The target is large ribosomal subunit protein bL17 from Mycoplasmopsis pulmonis.

Target sequence: MANPTQLYRRNSTWRKNVLRSLSTEIIVNGKITTTLTRAKELRKVVDKLITKGKKNTLASRRLAAASMRKIKTKDGTDALKYLFDTLAPKYKNRNGGYTRIIKLPPRQGDNTKMAIIELV

Starting binder sequence: SSYELFLILYEQAKYVTSEEYRKLGNRKGLEKFRDFLKKVKEDYPEIAESIQIFIEQVEEILSQ

Modelled complex:
Amino acid sequence: MANPTQLYRRNSTWRKNVLRSLSTEIIVNGKITTTLTRAKELRKVVDKLITKGKKNTLASRRLAAASMRKIKTKDGTDALKYLFDTLAPKYKNRNGGYTRIIKLPPRQGDNTKMAIIELV
Amino acid sequence: SSYELFLILYEQAKYVTSEEYRKLGNRKGLEKFRDFLKKVKEDYPEIAESIQIFIEQVEEILSQ
Repeated sequence: MANPTQLYRRNSTWRKNVLRSLSTEIIVNGKITTTLTRAKELRKVVDKLITKGKKNTLASRRLAAASMRKIKTKDGTDALKYLFDTLAPKYKNRNGGYTRIIKLPPRQGDNTKMAIIELV
Repeated sequence: SSYELFLILYEQAKYVTSEEYRKLGNRKGLEKFRDFLKKVKEDYPEIAESIQIFIEQVEEILSQ
């Protein structure tokens, strides 16, 4: 049986894994739909990833790799390579604010606050 | 439903603010879409905040 500390640690690990997966998806596909709370968390993660891509050092690439899933773009490019070679250069003249959160209206019978988080 | 209308407007806003659409030079089309978005904002208070985001995206392009 799990005690409160074990449940807290498992929930935190699960949350970090979800954030890693979803942030990589945003990098690769440009947007996702998720809860508003999750979108606010993801904004921080994605902004840091893009900042690392703009810095474009071996150290920043290694840190970004540790924070991402190993998935590919539709064209077959690794997500990390795409971040550093294609996506981050688009933001060379912008300092932060690489994402936009758009609140969705409720679906019929659904009280969950949903949002789209997308790259600017 | 307002949910389905919202998704349609989101996709349309992405299209009319795209580089493809800007190359068409259809300023009148962009102004008509902005005016339609303003009417939707008035008619659907539950999505007004998010529709305002689309209006601002369109107006940024029109200001150029």

Every structure and binding effect described here is predicted by computer rather than measured.

## Two mutations in helix 4

Is E49->A/I53->R likely to gain or lose affinity? It is predicted to lose. In the starting design, our first baseline, binder E49 forms a salt bridge with target K103, while binder I53 grazes target R100, I101 and I102. The mutant has no reliable pose, but alanine cannot keep the bridge, and arginine could repel target R100. Either may matter.

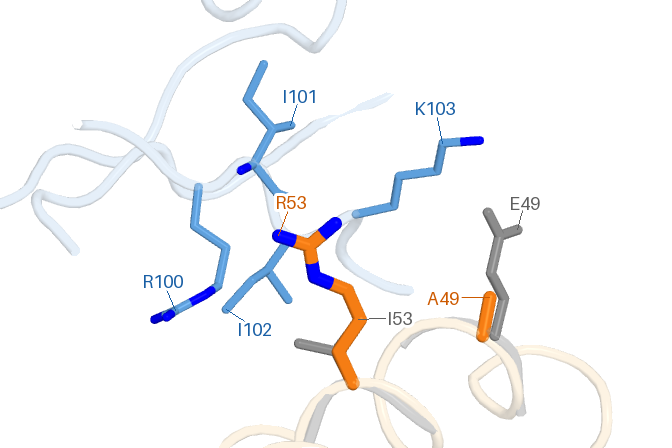
I53->R/E49->A overlaid on the baseline pose near target R100, I101, I102 and K103, with old side chains gray, new ones orange and target residues blue. Throughout, dashed lines are the polar contacts of just the one model drawn; the text goes by what most predictions agree on, which may be fewer bonds.

## Positions 14 and 57

Is K14->M/Q57->Y a stronger binder than the baseline? No, it is predicted to be weaker. Binder K14 bridges to target E118 despite the like charge of target R100 nearby, and binder Q57 brushes both. The mutant's placement is uncertain; perhaps losing the bridge outweighs relieving the repulsion, or tyrosine fits poorly.

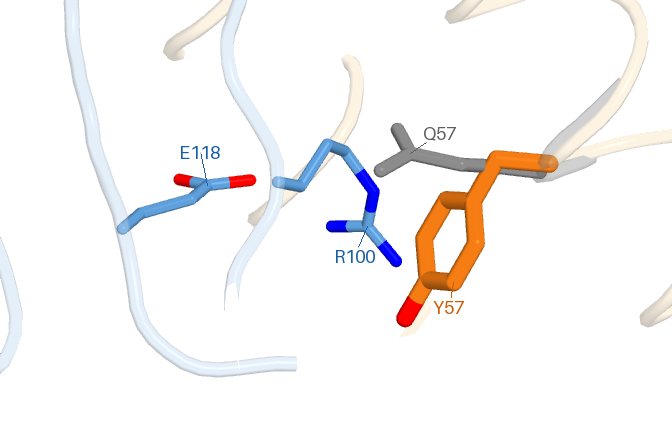
Q57->Y overlaid on the baseline pose, beside target R100 and E118.

## An arginine and a phenylalanine

If we introduce S2->R/Y10->F, should we expect improvement? No, expect a decline. Binder Y10 rests against target K31, I102, I116 and E118, hydrogen bonding to E118, whereas binder S2 only skims target P105. No convincing pose emerges. Phenylalanine keeps the ring but lacks the hydroxyl, suggesting that the hydrogen bond matters, though the arginine may share responsibility.

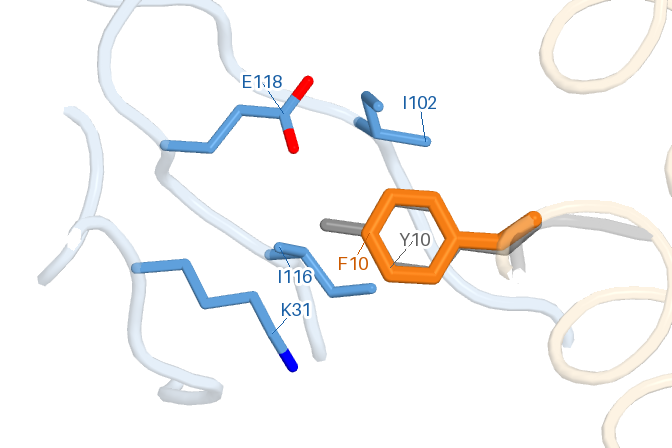
Y10->F overlaid on the baseline pose among target K31, I102, I116 and E118.

## A pair of tyrosines

How would binding shift with S2->Y/F6->Y? It would likely weaken. Binder F6 lies against the nonpolar target residues I102, L104 and P105, where an added hydroxyl might lack a partner. With no dependable pose, we cannot separate that from the added bulk at binder position 2.

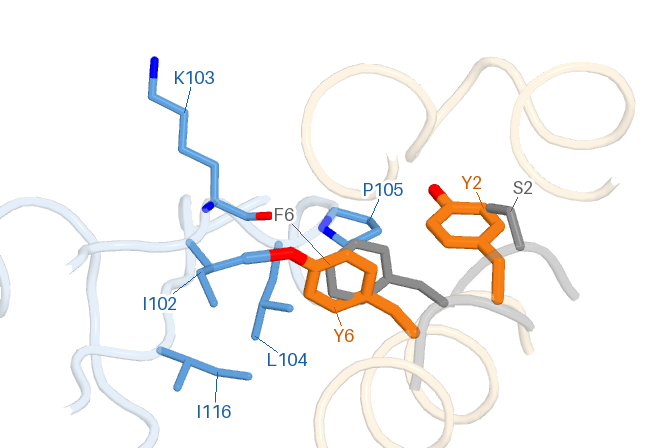
F6->Y/S2->Y with target I102, K103, L104, P105 and I116.

## Positions 2 and 12

Should S2->I/Q12->K raise or lower affinity? It is predicted to raise it, and this mutant becomes the baseline. Binder I2 skims target P105 just as serine did, and binder position 12 has no lasting target contact before or after. The contacts do not explain the gain.

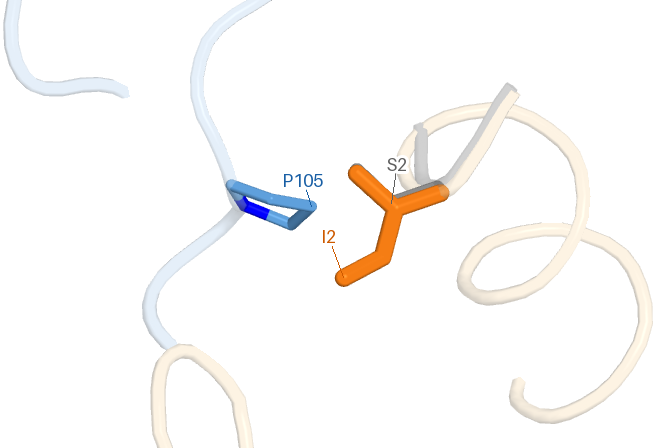
S2->I beside target P105.

## Two conservative swaps

Does K14->R/I53->V bind more strongly than the baseline? No, it is predicted to be about equivalent, so the baseline stays. Binder R14 keeps the salt bridge to target E118 and now also leans against it, still near target R100. Binder V53 settles against target I102, which isoleucine only grazed. Preserving charge and nonpolar character seems to be tolerated.

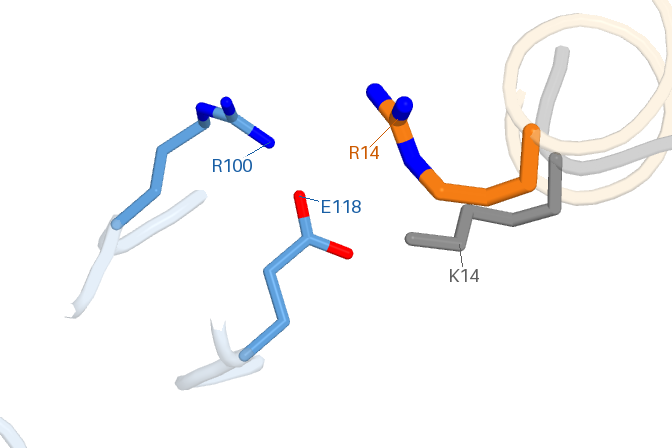
K14->R with target R100 and E118.

## A threonine and an aspartate

Should we expect F6->T/Y10->D to improve the binder? No, expect a steep decline, with no reliable pose. Both binder rings normally cover target I102 and its nonpolar neighbors. Short polar side chains probably leave that surface uncovered, and aspartate could repel target E118, tyrosine's hydrogen-bond partner.

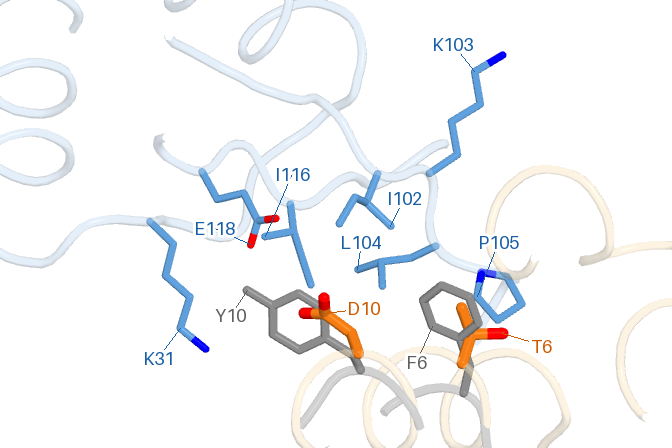
Y10->D/F6->T overlaid on the baseline pose among target K31, I102, K103, L104, P105, I116 and E118.

## Positions 46 and 57

What happens to binding with E46->Q/Q57->M? It would probably strengthen, and we carry both mutations forward. Binder M57 lies against target R100, which glutamine only brushed; methionine plausibly suits the nonpolar stem of arginine. In the binder's loop, Q46 lightly reaches target P106, where glutamate had no steady contact, and binder K14 now also leans on target E118. Neither mutation can be credited alone.

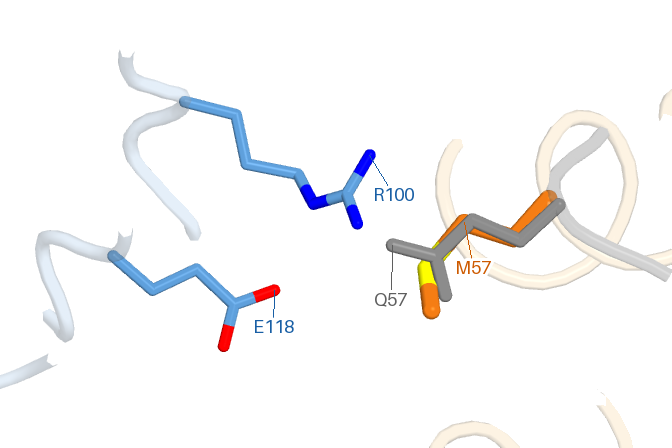
Q57->M beside target R100 and E118.

## An asparagine and a methionine

Is F6->N/Y10->M likely to gain or lose affinity? It is predicted to lose heavily. In this baseline, binder Y10 hydrogen bonds to target K31 as well as E118, a role methionine cannot fill. Asparagine is also a small, polar substitute for binder F6 against target I102, L104 and P105. The mutant's pose is unresolved, so both explanations are inferences.

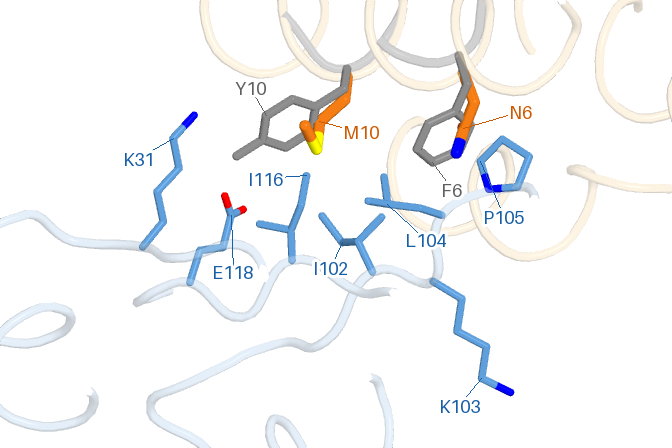
Y10->M/F6->N overlaid on the baseline pose among target K31, I102, K103, L104, P105, I116 and E118.

## Positions 10 and 57

Is Y10->L/M57->T a stronger binder? No, it is predicted to be much weaker, and it finds no convincing pose. Leucine is nonpolar enough for target I102 and I116 but offers no hydrogen bond to target K31 or E118. Threonine may also be too short to reach target R100 as binder M57 does.

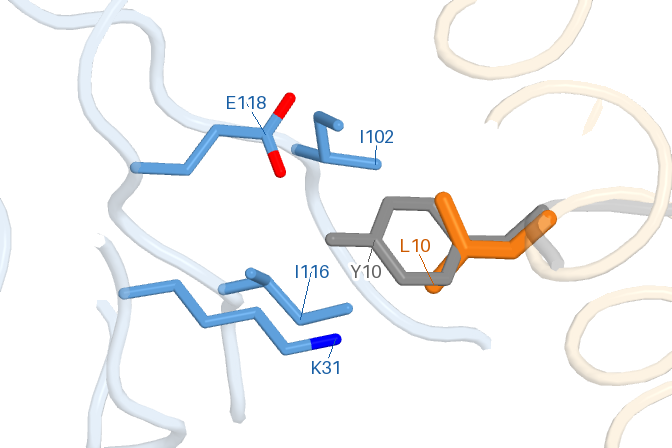
Y10->L overlaid on the baseline pose among target K31, I102, I116 and E118.

## Two larger side chains

If we introduce F6->W/S50->Y, should the binder improve? No, expect a sharp decline. Binder W6 keeps phenylalanine's contacts. Binder Y50 spreads over target K103 through P106 but gives up serine's hydrogen bond to the K103 backbone. Elsewhere, binder E11 loses its salt bridge to target K31, binder Y10 stops resting on target E118, and binder I47 leaves target P105. The added bulk may be displacing the binder.

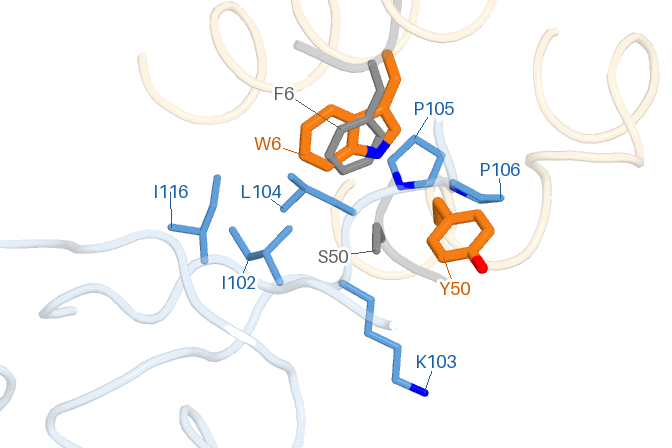
F6->W/S50->Y with target I102, K103, L104, P105, P106 and I116.

## Replacing two glutamates

How would binding respond to E11->P/E49->Y? It would likely weaken greatly. Binder E11 and E49 pair with target K31 and K103, respectively, and neither replacement carries a charge. Proline may also disrupt helix 1, though without a trustworthy pose we cannot tell which loss dominates.

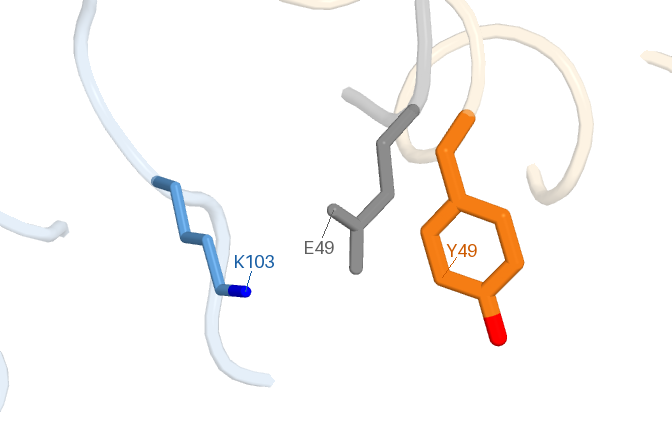
E49->Y overlaid on the baseline pose beside target K103.

## Position 8

Is I8->R likely to gain or lose affinity? It is predicted to gain, and it becomes the baseline. Neither side chain makes steady contact with the target, so the interface offers no explanation. An exposed arginine might suit the binder's own helix surface better, but that is conjecture.

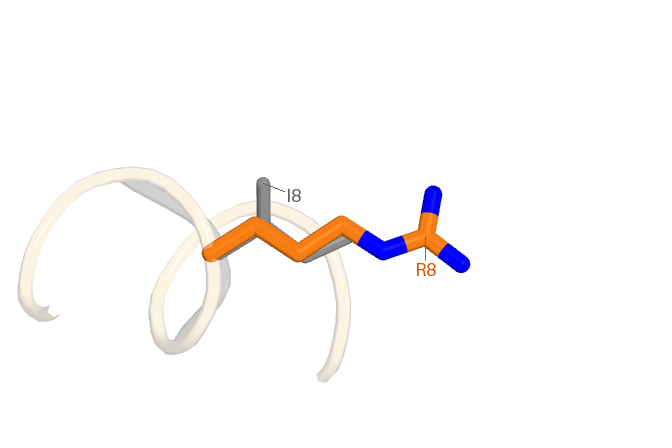
I8->R, with no target residue close enough to draw.

## Replacing two tyrosines

Does Y3->D/Y10->M bind more strongly than the baseline? No, it is predicted to be far weaker, with no settled pose. Binder Y3 rests on target P105 and R107. Aspartate might attract that arginine, but it has no ring to lay against the proline. Methionine again removes binder Y10's hydrogen bond to target E118, so we cannot judge position 3 alone.

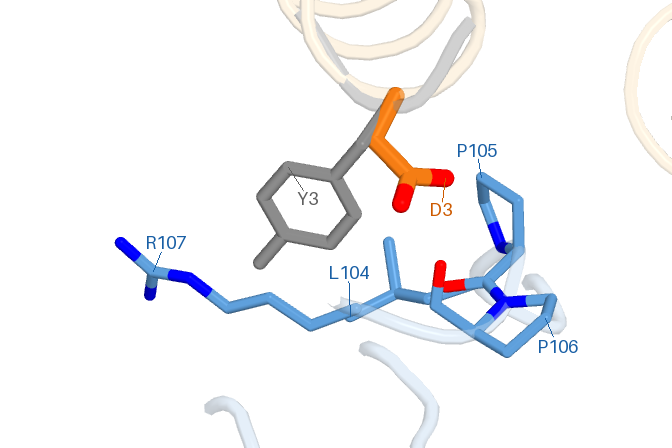
Y3->D overlaid on the baseline pose near target L104, P105, P106 and R107.

## Position 50

Should we expect S50->W to improve the binder? No, expect a large decline. Binder S50 hydrogen bonds to the backbone of target K103, and this single mutation is enough to leave the pose unreliable. A small hydroxyl-bearing side chain probably permits a close approach that tryptophan cannot reproduce.

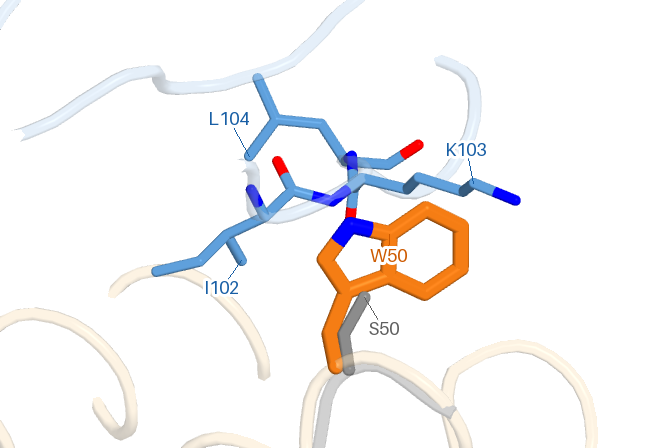
S50->W overlaid on the baseline pose near target I102, K103 and L104.

## Positions 7 and 13

How would binding shift with L7->M/A13->V? It would probably strengthen, and this mutant is our new baseline. Binder M7 keeps leucine's light touch on target L104 and also reaches target I116, while binder position 13 still has no steady target contact. Binder I53 trades target I102 for R100. A subtly better fit is plausible, but these small changes do not establish a cause.

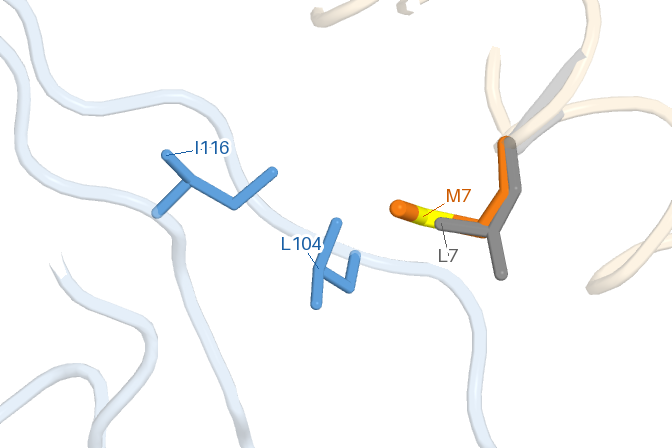
L7->M beside target L104 and I116.

## Positions 6 and 46

Should F6->M/Q46->F raise or lower affinity? It is predicted to lower it substantially. Binder M6 holds target L104 and P105 but loses I102. Binder F46 presses on target P105 and P106, which glutamine only brushed, and binder I2, Y3 and M7 gain packing on the same target loop. Extra loop contact apparently cannot make up for uncovering I102, although either mutation could be responsible.

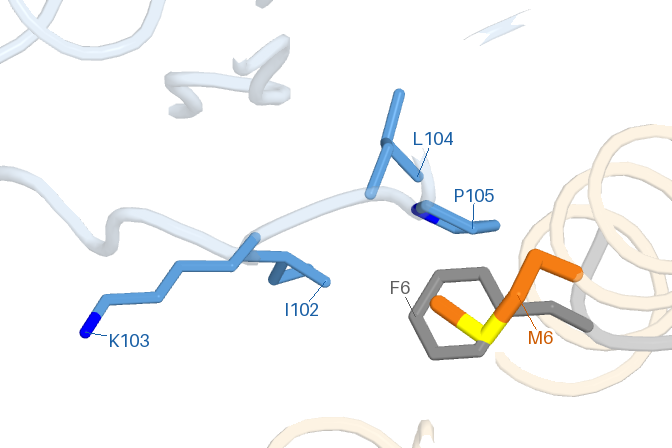
F6->M with target I102, K103, L104 and P105.

## Positions 2 and 50

Is I2->Y/S50->V a stronger binder than the baseline? No, it is predicted to be much weaker. Binder Y2 skims target P105 as before, while V50 only grazes target I102 and K103, without the backbone hydrogen bond. Binder F6 gains target I116, but binder Y3, E49 and I53 lose their packing on target P105, K103 and R100, respectively. Since valine is fairly small, serine's hydroxyl may matter as well as its size, though Y2 could contribute.

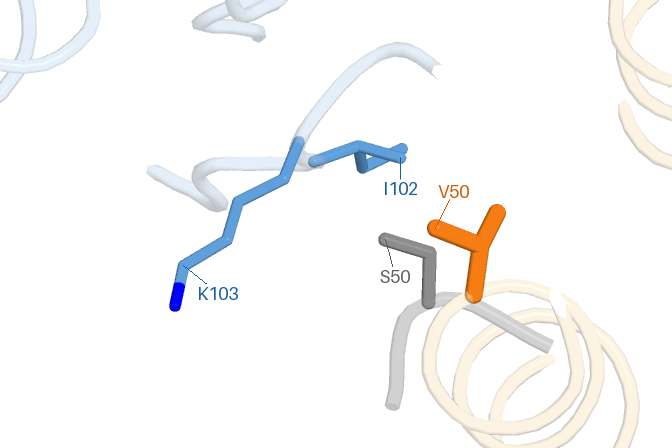
S50->V beside target I102 and K103.

## What bL17 asks of a binder

The best design overall carries S2->I/L7->M/I8->R/Q12->K/A13->V/E46->Q/Q57->M. It is predicted to bind far better than the start, with a confidently modelled interface.

Final binder sequence: SIYELFMRLYEKVKYVTSEEYRKLGNRKGLEKFRDFLKKVKEDYPQIAESIQIFIEMVEEILSQ

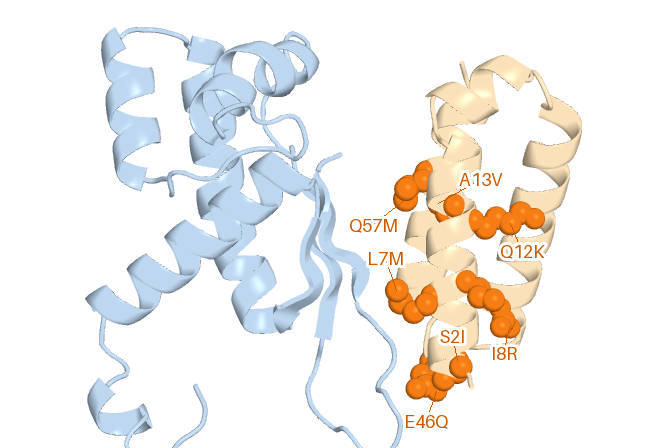
The whole final complex, with the target pale blue, the binder pale orange and side chains that differ from the start as orange spheres.

So what do the predictions favor? At the center, they favor phenylalanine at binder position 6, against target I102, L104 and P105, and tyrosine at 10, covering target I102 and I116 while hydrogen bonding to E118. Every mutant replacing either fares worse, though always alongside another mutation. The clearest case is binder position 50, which favors a small serine bonded to the backbone of target K103.

Around these, the predictions favor binder glutamates at 11 and 49 facing target K31 and K103, and lysine or arginine at 14 facing target E118. Nonpolar packing completes the interface: binder Y3 and I47 on target P105, binder F54 on target I102, and binder I53 and M57 along target R100.

The predicted gains come from the rim and from positions away from the target. The predictions argue against shrinking or polarizing the central rings, removing salt bridges, crowding position 50, or trading a well-placed hydrogen bond for more contact.